User: I want to understand the surface this nanobody covers. The target is a Fibulin C-terminal Ig-like domain-containing protein from Osteoglossocephalai, and the chain shown may be only one domain of it. The patch is mostly greasy and aromatic, with a few charges around it. Here are the two chains.
Target sequence: MSRRRCERISCPNFMDCQNSPLRITYYQLSFQTNILIPAQIFRIGPSPAYSGDNIIISITRGNEENYFSTRKLNAFTGAVYLQRQVREPRDFLIDVEMKLLRQGTFTTFLARIYVFITTHSL
Starting nanobody: QVQLVESGGGLVQAGDSLRLSCAASGRTSSIVAMGWFRQAPGKERERVASIFLPGDRTDYADSVKGRFTISRDNAKRTLYLQMNTLKPEDTAVYYCAAKILFRPLYWGQGTQVTVSS

Here is the predicted structure of the unmutated complex.
């Protein structure tokens, strides 16, 4: 079973979040071609989470063939799933965007994810 | 294209240390991950250690954790595997691998490591 990744995006200084154009974190995920579908491959949310926070998760790039989907697990956590079988080794580069609503203001975080589907996990 | 050349293999005794090197040439700026694999006779090639270049995040097979260290030198475009406290079970051909997005893994030719009791 290929490793799932979970990332909490910290925003400890509200003014820094507002003044940063985009916070990007890179991830590598590796899975074998025989992974059972649907597979939860990624989770994202604020760390720390505060009362009143709410998130919107979406895939904004790299999902033109609908291999992936998102689901909000709760107000603080979104998940990404691989929903179509990949029968031959293949790579994907997807952008998963989390918009965090905190105190009436949105902050956007980007996870840029390299997804490797192989016969040997790297 | 990327070419990978391993070196540093040899015959050593159990308990010894050895450092493998992998020189990368060609379109090395496109590499997103590198790693070391090994293959013992009659066995499948297995991952030993890997490094994801954004953030230099490393991962190790359980059998080598605490004994082996993967590292790299960006200026020399070289990947290293420091192997300490070697065991006869570590005997294998060691391969360097590199990953470019949307391409199959690139492999080196391998270097033999033999650990005698």
């Amino acid at each position: 079973m290929s490793r799932r990744r979970c990332e909490r995006i910290s925003c400890p200084n509200f003014m820094d979040c507002q003044n940063s154009p985009l916070r990007i974190t890179y991830y590598q995920l590796s899975f074998q071609t025989n992974i059972l579908i649907p597979a939860q491959i990624f989770r994202i949310g604020p760390s720390p989470a505060y009362s009143g926070d709410n998130i919107i998760i979406s895939i904004t790039r790299g999902n033109e063939e609908n291999y992936f989907s998102t689901r909000k697990l709760n107000a603080f956590t979104g998940a990404v799933y691989l929903q179509r079988q990949v029968r031959e080794p293949r790579d994907f580069l997807i952008d998963v965007e989390m918009k965090l609503l905190r105190q009436g203001t949105f902050t956007t975080f980007l996870a840029r994810i390299y997804v490797f589907i192989t016969t040997h996990s790297l | 294209q990327v070419q990978l050349v391993e070196s540093g293999g040899g015959l050593v005794q159990a308990g010894d240390s050895l450092r493998l090197s992998c020189a990368a040439s060609g379109r090395t700026s496109s590499i997103v991950a590198m790693g070391w694999f090994r293959q013992a006779p009659g066995k499948e090639r297995e991952r030993v250690a890997s490094i994801f270049l954004p953030g230099d995040r490393t991962d190790y097979a359980d059998s080598v954790k605490g004994r082996f260290t993967i590292s790299r030198d960006n200026a020399k475009r070289t990947l290293y595997l420091q192997m300490n406290t070697l065991k006869p079970e570590d005997t294998a051909v060691y391969y360097c691998a590199a990953k470019i997005l949307f391409r199959p893994l690139y492999w080196g030719q391998g270097t033999q490591v033999t650990v005698s009791s």
Which residues matter?

Model: On the target, strands supply Tyr26, Tyr27, Gln28, Asp91, Phe92, Leu93, Tyr114 and Phe116, and loops add Arg3, Ser121 and Leu122. On the binder, CDR2 residue Phe52 covers the tyrosines, while CDR3 brings Lys99 to Asp91 and Leu101 to the greasy centre. Framework residues Phe37 and Arg47 and CDR3 residue Leu105 lie against Leu122. Numbering simply counts along each chain. Structures and binding effects alike are computed here; nobody has measured them.

User: I need a binder at least as good as the template. In CDR2, Phe52 rests on the target's Tyr26, Tyr27, Gln28 and Tyr114. Does the p.Phe52Tyr variant clear that bar?

Model: No, it is predicted to fall short, so the template stays. The model finds no placement for Tyr52 that it trusts, so there are no new contacts to read. The replacement keeps the aromatic ring and adds a hydroxyl, so the likely problem is a polar group in a spot that suits a plain ring.

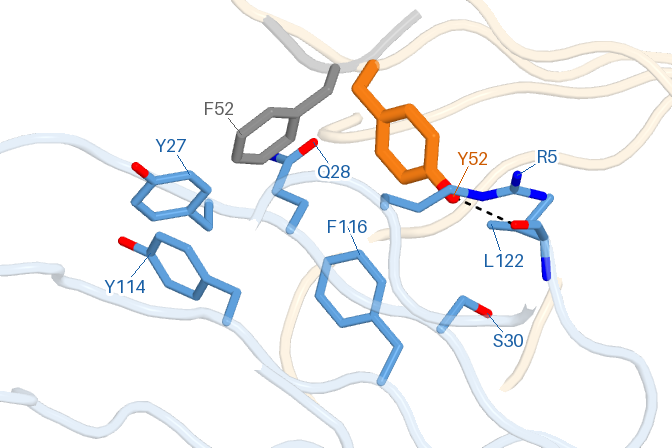
Close-up of p.Phe52Tyr near target residues Tyr27, Gln28 and Tyr114, with the old side chain gray, the new one orange and the target's residues blue. Only one of the repeated predictions is pictured each time, with dashes for its possible hydrogen bonds; the text counts only contacts that most of the models share.

User: Leu101 in CDR3 touches the target's Asp91, Leu93 and Tyr114. Should I expect p.Leu101Phe to leave binding intact, or change it?

Model: Change it, for the worse, according to the prediction. The template is kept. Phe101 has no dependable modelled position, so its contacts are unknown. Both side chains are greasy, which points to size: the larger, flat ring may not fit where leucine does.

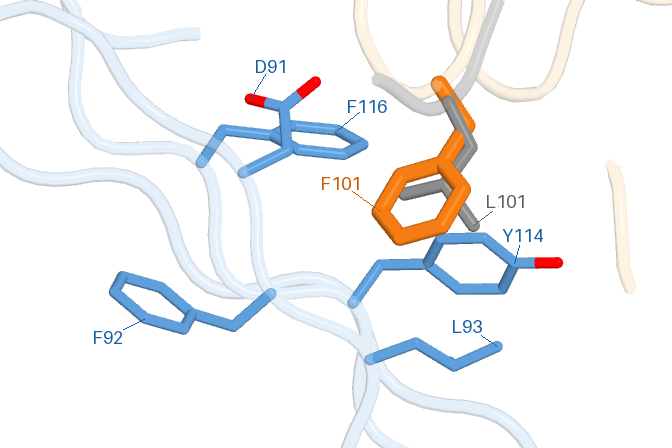
Close-up of p.Leu101Phe beside target residues Asp91, Leu93 and Tyr114.

User: Now a pair, p.Phe52Thr/p.Ile100Pro. Phe52 still covers the tyrosines and Gln28, and Ile100, in CDR3, only grazes the target's Asp91. Is this variant better, worse, or the same as the template for binding?

Model: Worse, and by a large predicted margin; the template is unchanged. Neither new residue is placed reliably. Threonine is small and has no ring to spread over the tyrosines, which may explain much of the loss, but proline could also disturb the loop. The pair can't be separated.

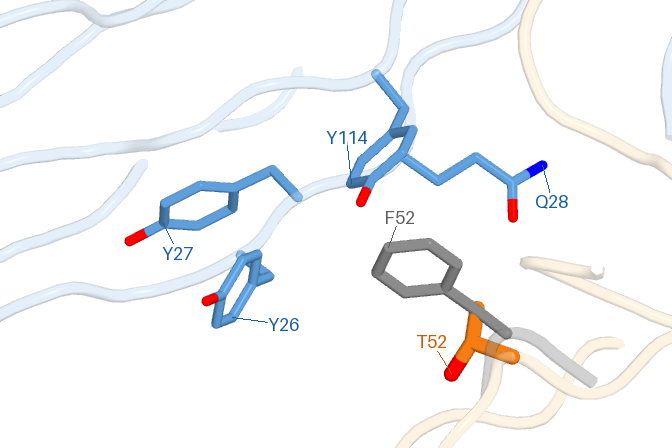
Close-up of p.Phe52Thr, laid onto the earlier design's pose, with target residues Tyr26, Tyr27, Gln28 and Tyr114.

User: Weaker or stronger: the binder with p.Leu101Asn/p.Arg103Trp? Leu101 has its contacts with Asp91, Leu93 and Tyr114, and Arg103, also in CDR3, comes only marginally near Asp91.

Model: Weaker, and the predicted drop is large, so neither replacement is carried forward. The model offers no trustworthy position for either side chain. Asparagine puts a polar group where a greasy one sat, a plausible cost, but the bulky tryptophan arrives with it and the blame can't be divided.

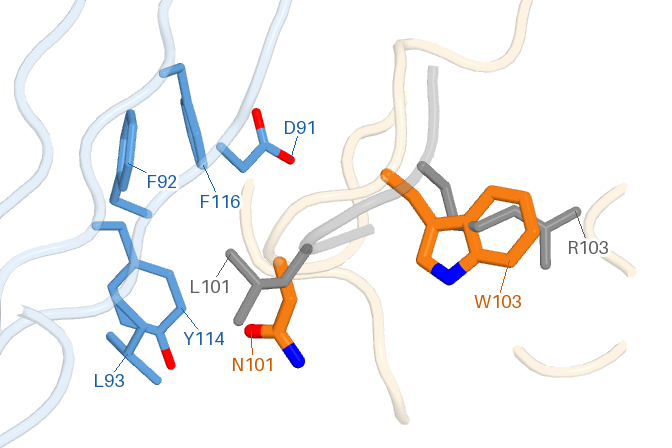
Close-up of p.Leu101Asn/p.Arg103Trp, laid onto the earlier design's pose, near target residues Asp91, Leu93 and Tyr114.

User: In CDR1, Val32 sits against the target's Tyr114. Does the p.Val32Phe variant at least equal the template?

Model: No, it is predicted to be worse, and the template stands. Phe32 can't be placed with confidence. An aromatic residue facing a tyrosine sounds attractive, but phenylalanine is much bulkier than valine, and lack of room is the likelier explanation.

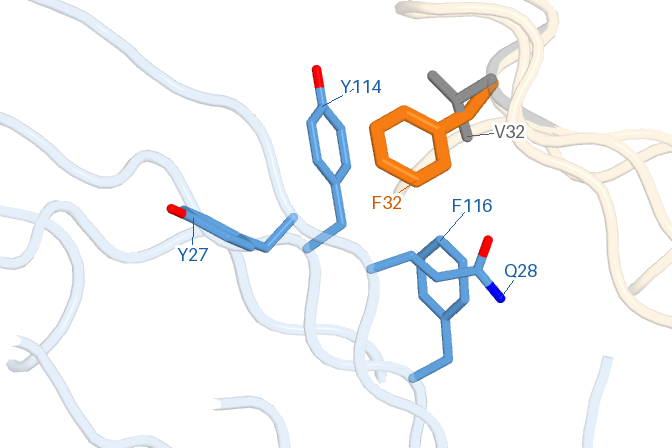
Close-up of p.Val32Phe, laid onto the earlier design's pose, near target residues Tyr114 and Phe116.

User: Ser50, in CDR2, makes only slight contact with the target's Leu122. Should I expect p.Ser50Thr to leave binding intact, or change it?

Model: Change it, for the worse, by the model's estimate. The template keeps Ser50. Where Thr50 settles is uncertain. The hydroxyl is retained and a methyl group is added, so even that small increase in size may be unwelcome.

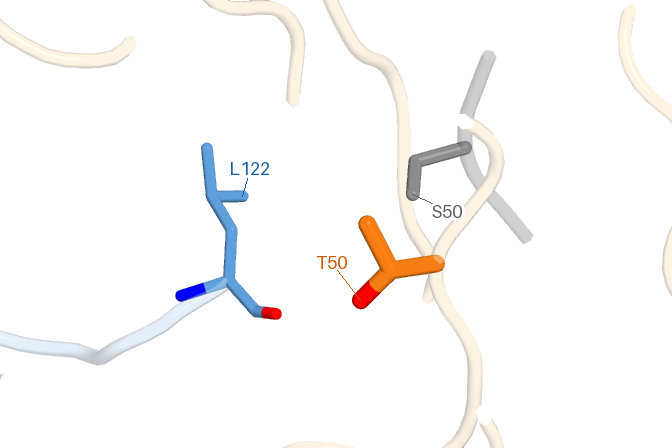
Close-up of p.Ser50Thr beside target residue Leu122.

User: Same position, different side chain: p.Ser50Val, again starting from a serine that lightly meets Leu122. Is it better, worse, or the same as the template?

Model: Worse, with a large predicted loss, so serine remains. The model is again unsure of the new residue's position. Valine is about as large as threonine but has no hydroxyl, so added bulk and lost polarity may both count against it, even with greasy Leu122 close by.

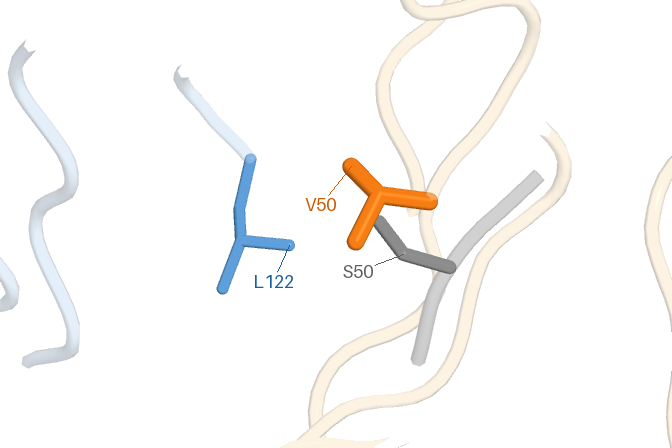
Close-up of p.Ser50Val beside target residue Leu122.

User: Lys99, in CDR3, forms a salt bridge with the target's Asp91 and also lies along Phe116 and Leu122. Weaker or stronger: the binder with p.Lys99Leu?

Model: Weaker, and the predicted fall is large; the template keeps its lysine. Leu99 gets no position worth trusting. Leucine could still suit the greasy neighbours, but it has no charge to offer Asp91, and that is the probable cost.

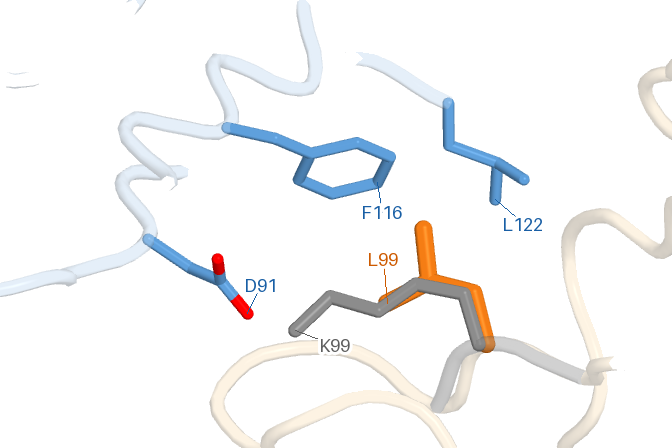
Close-up of p.Lys99Leu, laid onto the earlier design's pose, near target residues Asp91, Phe116 and Leu122.

User: Next is p.Asp59Gly/p.Phe102Val. Asp59, in CDR2, is only loosely near the target's Arg3. Phe102, in CDR3, lies against Asp91 and hydrogen-bonds to it through its own backbone. Does this variant match the template or beat it?

Model: Neither; it is predicted to be far worse, and both original residues stay. No contacts can be read for Gly59 or Val102, because the model isn't sure of them. Valine is smaller and has no ring, so poorer cover beside Asp91 is a reasonable guess, but the glycine's share is unknown here.

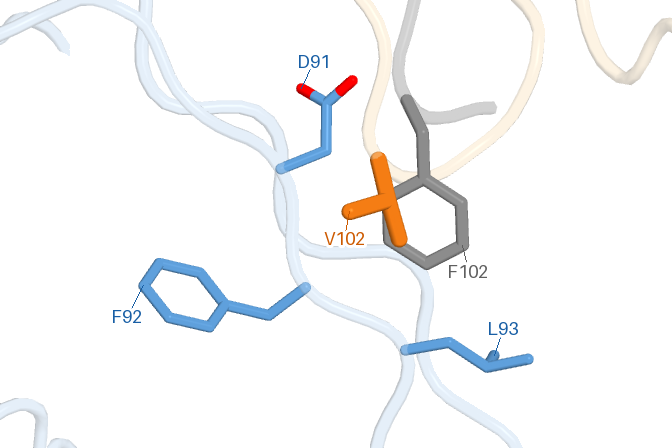
Close-up of p.Phe102Val, half of this paired variant, near target residues Asp91, Phe92 and Leu93.

User: Back to Lys99, with its salt bridge to Asp91 and its contacts with Phe116 and Leu122. Should I expect p.Lys99Met to leave binding intact, or change it?

Model: Change it, much for the worse, the model predicts. Lysine stays in the template. Met99 has no reliable placement. Methionine is long and flexible, as lysine is, but uncharged. With leucine also failing in the predictions, the positive charge looks like the feature that matters.

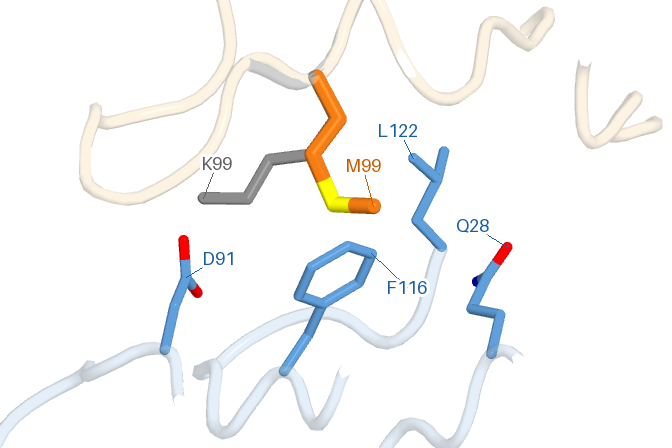
Close-up of p.Lys99Met, laid onto the earlier design's pose, near target residues Asp91, Phe116 and Leu122.

User: In CDR2, Arg57 has its side chain hydrogen-bonded to the backbone of the target's Tyr26, but its positive charge is close to that of Arg5. Is the p.Arg57Met variant better, worse, or the same as the template?

Model: About the same, as predicted, so the template still carries Arg57. Met57 comes only loosely near Arg5. Perhaps losing the hydrogen bond and easing the clash of like charges roughly cancel out.

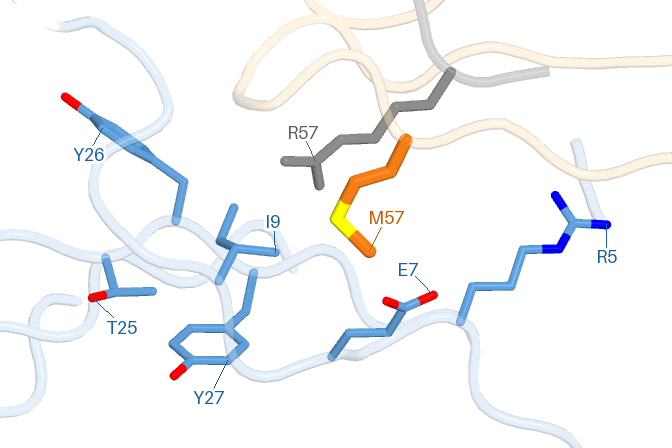
Close-up of p.Arg57Met near target residues Arg5 and Tyr26.

User: Weaker or stronger: the binder with p.Lys99Arg/p.Leu101Phe? Lys99 pairs with Asp91 and touches Phe116 and Leu122; Leu101 touches Asp91, Leu93 and Tyr114.

Model: Weaker, by a wide predicted margin, and the template is unchanged. Neither side chain is positioned dependably. Arginine keeps the positive charge, but phenylalanine at 101 was already predicted to be worse on its own. Arginine's larger head group may add to the harm, though it is never tested alone.

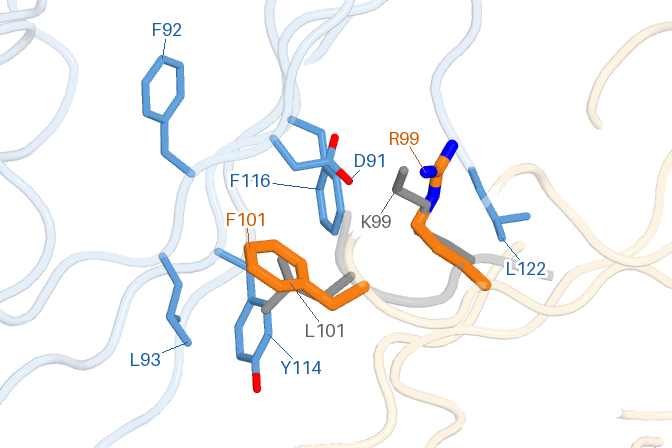
Close-up of p.Lys99Arg/p.Leu101Phe near target residues Asp91, Leu93, Tyr114, Phe116 and Leu122.

User: Position 57 once more. Arg57 still holds the backbone of Tyr26 and sits near Arg5. Does the p.Arg57Ser variant clear the bar set by the template?

Model: Yes, and it is predicted to surpass it, so Ser57 joins the template. Ser57 makes no lasting contact with the target, so the gain doesn't come from a new one. Relief from Arg5's like charge may help, but methionine offers that too without a gain. Serine's small, polar side chain may simply suit this edge better.

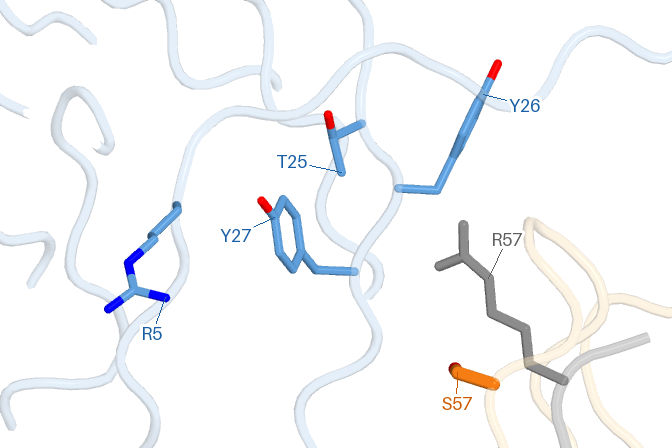
Close-up of p.Arg57Ser near target residues Arg5 and Tyr26.

User: With Ser57 in place, Leu101 still meets Asp91, Leu93 and Tyr114. Should I expect p.Leu101Pro to leave binding intact, or change it?

Model: Change it, for the worse, in the model's view. The template keeps Leu101. Pro101 touches only Tyr114. Nearby, Phe102 gains the target's Phe92, but Leu105 loses Leu122. Proline is smaller and more rigid than leucine, which may account for the reduced contact.

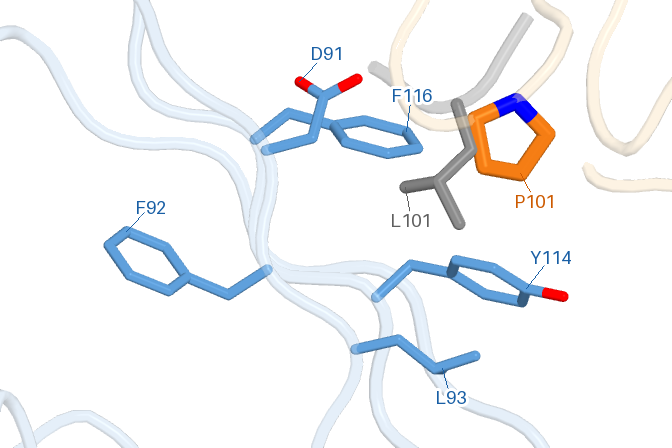
Close-up of p.Leu101Pro near target residues Asp91, Phe92, Leu93 and Tyr114.

User: Another pair: p.Pro54Met/p.Phe102Tyr. Pro54, in CDR2, touches the target's Tyr26. Phe102 lies against Asp91, with a backbone hydrogen bond to it. Is this variant better, worse, or the same as the template?

Model: Better, by prediction, and both replacements enter the template. Met54 reaches Tyr114 as well as Tyr26, while Tyr102 keeps both of Phe102's interactions with Asp91. The longer, greasy methionine plausibly helps by covering more aromatic surface, but the two changes came together, so neither can claim the gain.

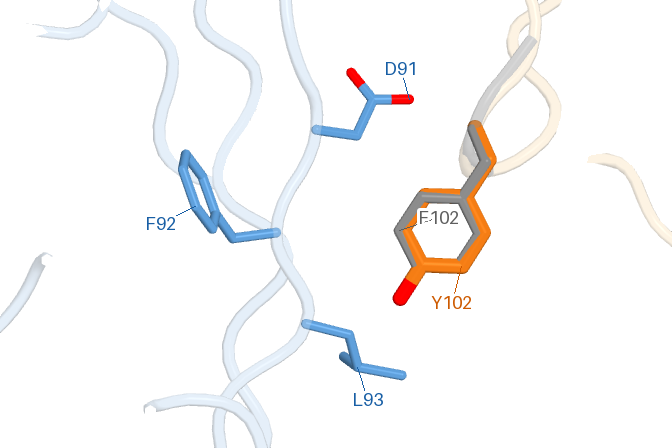
Close-up of p.Phe102Tyr, half of this paired variant, near target residues Asp91, Phe92 and Leu93.

User: The template now has Ser57, Met54 and Tyr102, and Val32 still sits against Tyr114. Weaker or stronger: the binder with p.Val32Phe in this setting?

Model: Weaker, and the predicted loss is large this time; Val32 stays. Phe32 again lacks a believable position. The same bulk that seemed a problem in the earlier template is the likeliest cause here too.

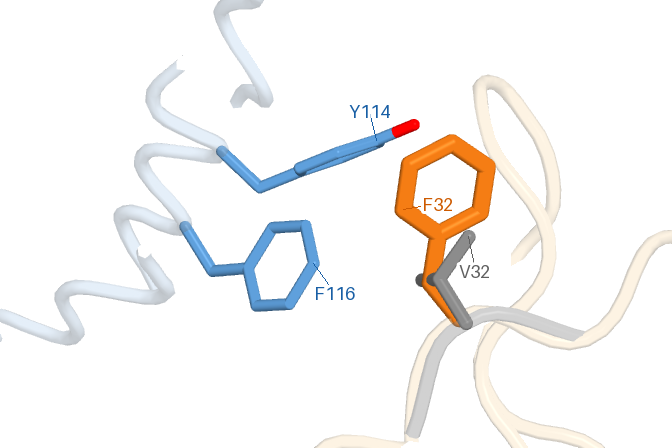
Close-up of p.Val32Phe in the updated template, laid onto the earlier design's pose, near target residues Tyr114 and Phe116.

User: Tyr102 lies against Asp91 and hydrogen-bonds to it through its backbone. Does the p.Tyr102Asn variant do at least as well as the template?

Model: No, it is predicted to fall short, and Tyr102 is kept. Asn102 retains the backbone hydrogen bond but no longer lies against Asp91. Since the bond survives, the missing aromatic bulk is the likely reason.

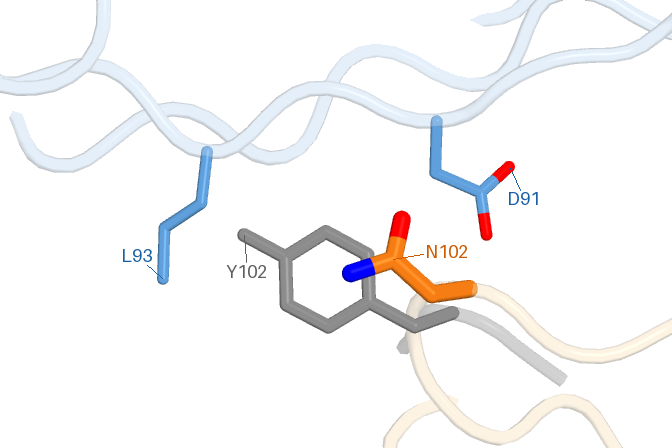
Close-up of p.Tyr102Asn near target residues Asp91 and Leu93.

User: In CDR1, Ala33 just brushes the target's Gln28 and Leu122. Should I expect p.Ala33Val to leave binding intact, or change it?

Model: Change it, for the better, the prediction says, and Val33 joins the template. It gains firm contact with Gln28 and Phe116, while Phe37 and Ser50 lose theirs with Leu122. A somewhat larger greasy side chain beside Phe116 probably outweighs those losses.

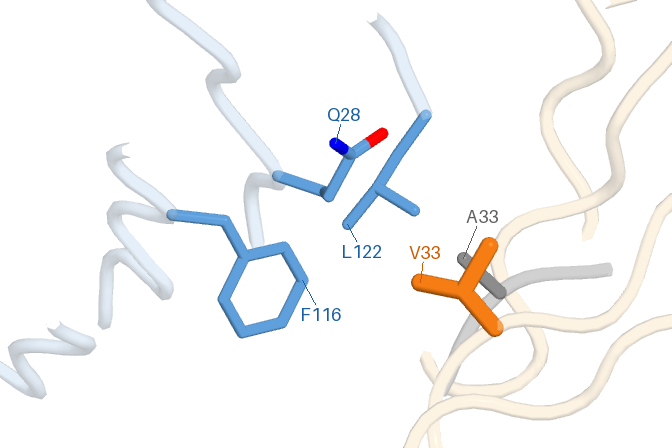
Close-up of p.Ala33Val near target residues Gln28, Phe116 and Leu122.

User: In this template Asp59 forms a salt bridge with the target's Arg3. Is the p.Asp59Gly variant better, worse, or the same?

Model: About the same, as modelled, so the template keeps Asp59. Gly59 has no lasting contact with the target, yet losing the salt bridge costs little in the prediction. That charge pair may sit at a forgiving edge. It also hints that Phe102Val did more of the damage in the earlier pair, though the template was different then.

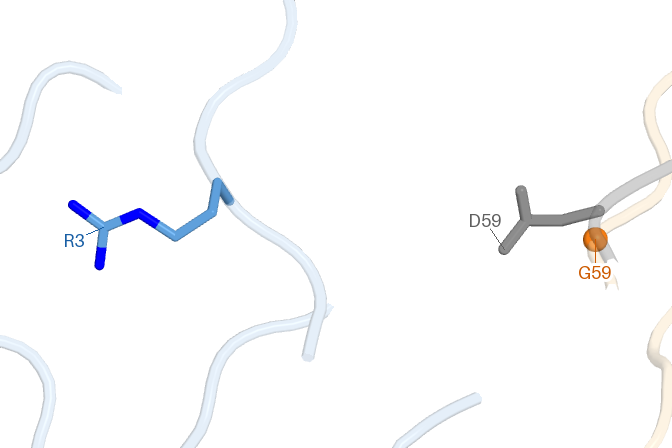
Close-up of p.Asp59Gly near target residue Arg3.

User: So which design comes out best overall, and what does it carry?

Model: The best is the current template, with p.Ala33Val, p.Pro54Met, p.Arg57Ser and p.Phe102Tyr. It is predicted to be far better than the start, with moderate confidence in its modelled interface.
Final nanobody: QVQLVESGGGLVQAGDSLRLSCAASGRTSSIVVMGWFRQAPGKERERVASIFLMGDSTDYADSVKGRFTISRDNAKRTLYLQMNTLKPEDTAVYYCAAKILYRPLYWGQGTQVTVSS

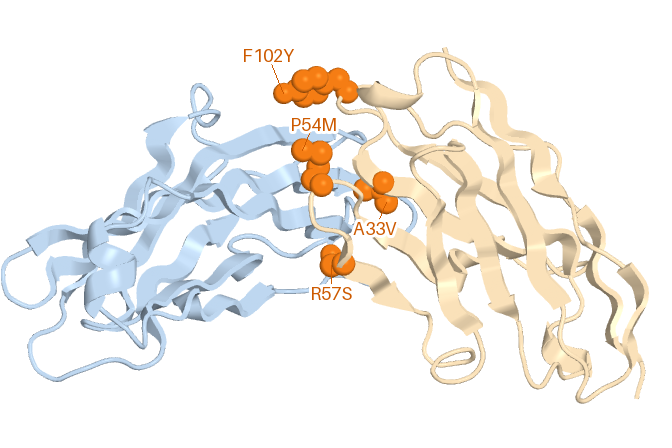
The whole final complex, with the target pale blue, the binder pale orange and the side chains that differ from the start shown as orange spheres.

User: What does this target want from a binder?

Model: The predictions favor a greasy centre with one well-placed positive charge. At 99, keep lysine for Asp91: uncharged leucine and methionine both fare far worse, and arginine is tested only alongside another change. At 101, keep leucine, since phenylalanine and proline each lose ground, and asparagine fails in a pair. At 52, a plain phenylalanine ring suits the tyrosines better than tyrosine does; threonine fails too, but only in a pair.

Size matters in CDR1 and at 50. Valine is favored at 32, where phenylalanine fails in two templates, and at 33, where it improves on alanine. Position 50 favors small serine over threonine or valine.

At 102, an aromatic residue looks right: tyrosine beats asparagine, though its advantage over phenylalanine is unproven because it arrived with Met54. Methionine at 54 is promising with the same doubt. At 57, serine is preferred to arginine or methionine, while aspartate at 59 appears optional. Leu105 and Arg47 both contact Leu122, but neither is tested.

What to avoid, then, is losing the charge at 99, adding bulk at 32 or 50, and putting polar groups in the greasy centre.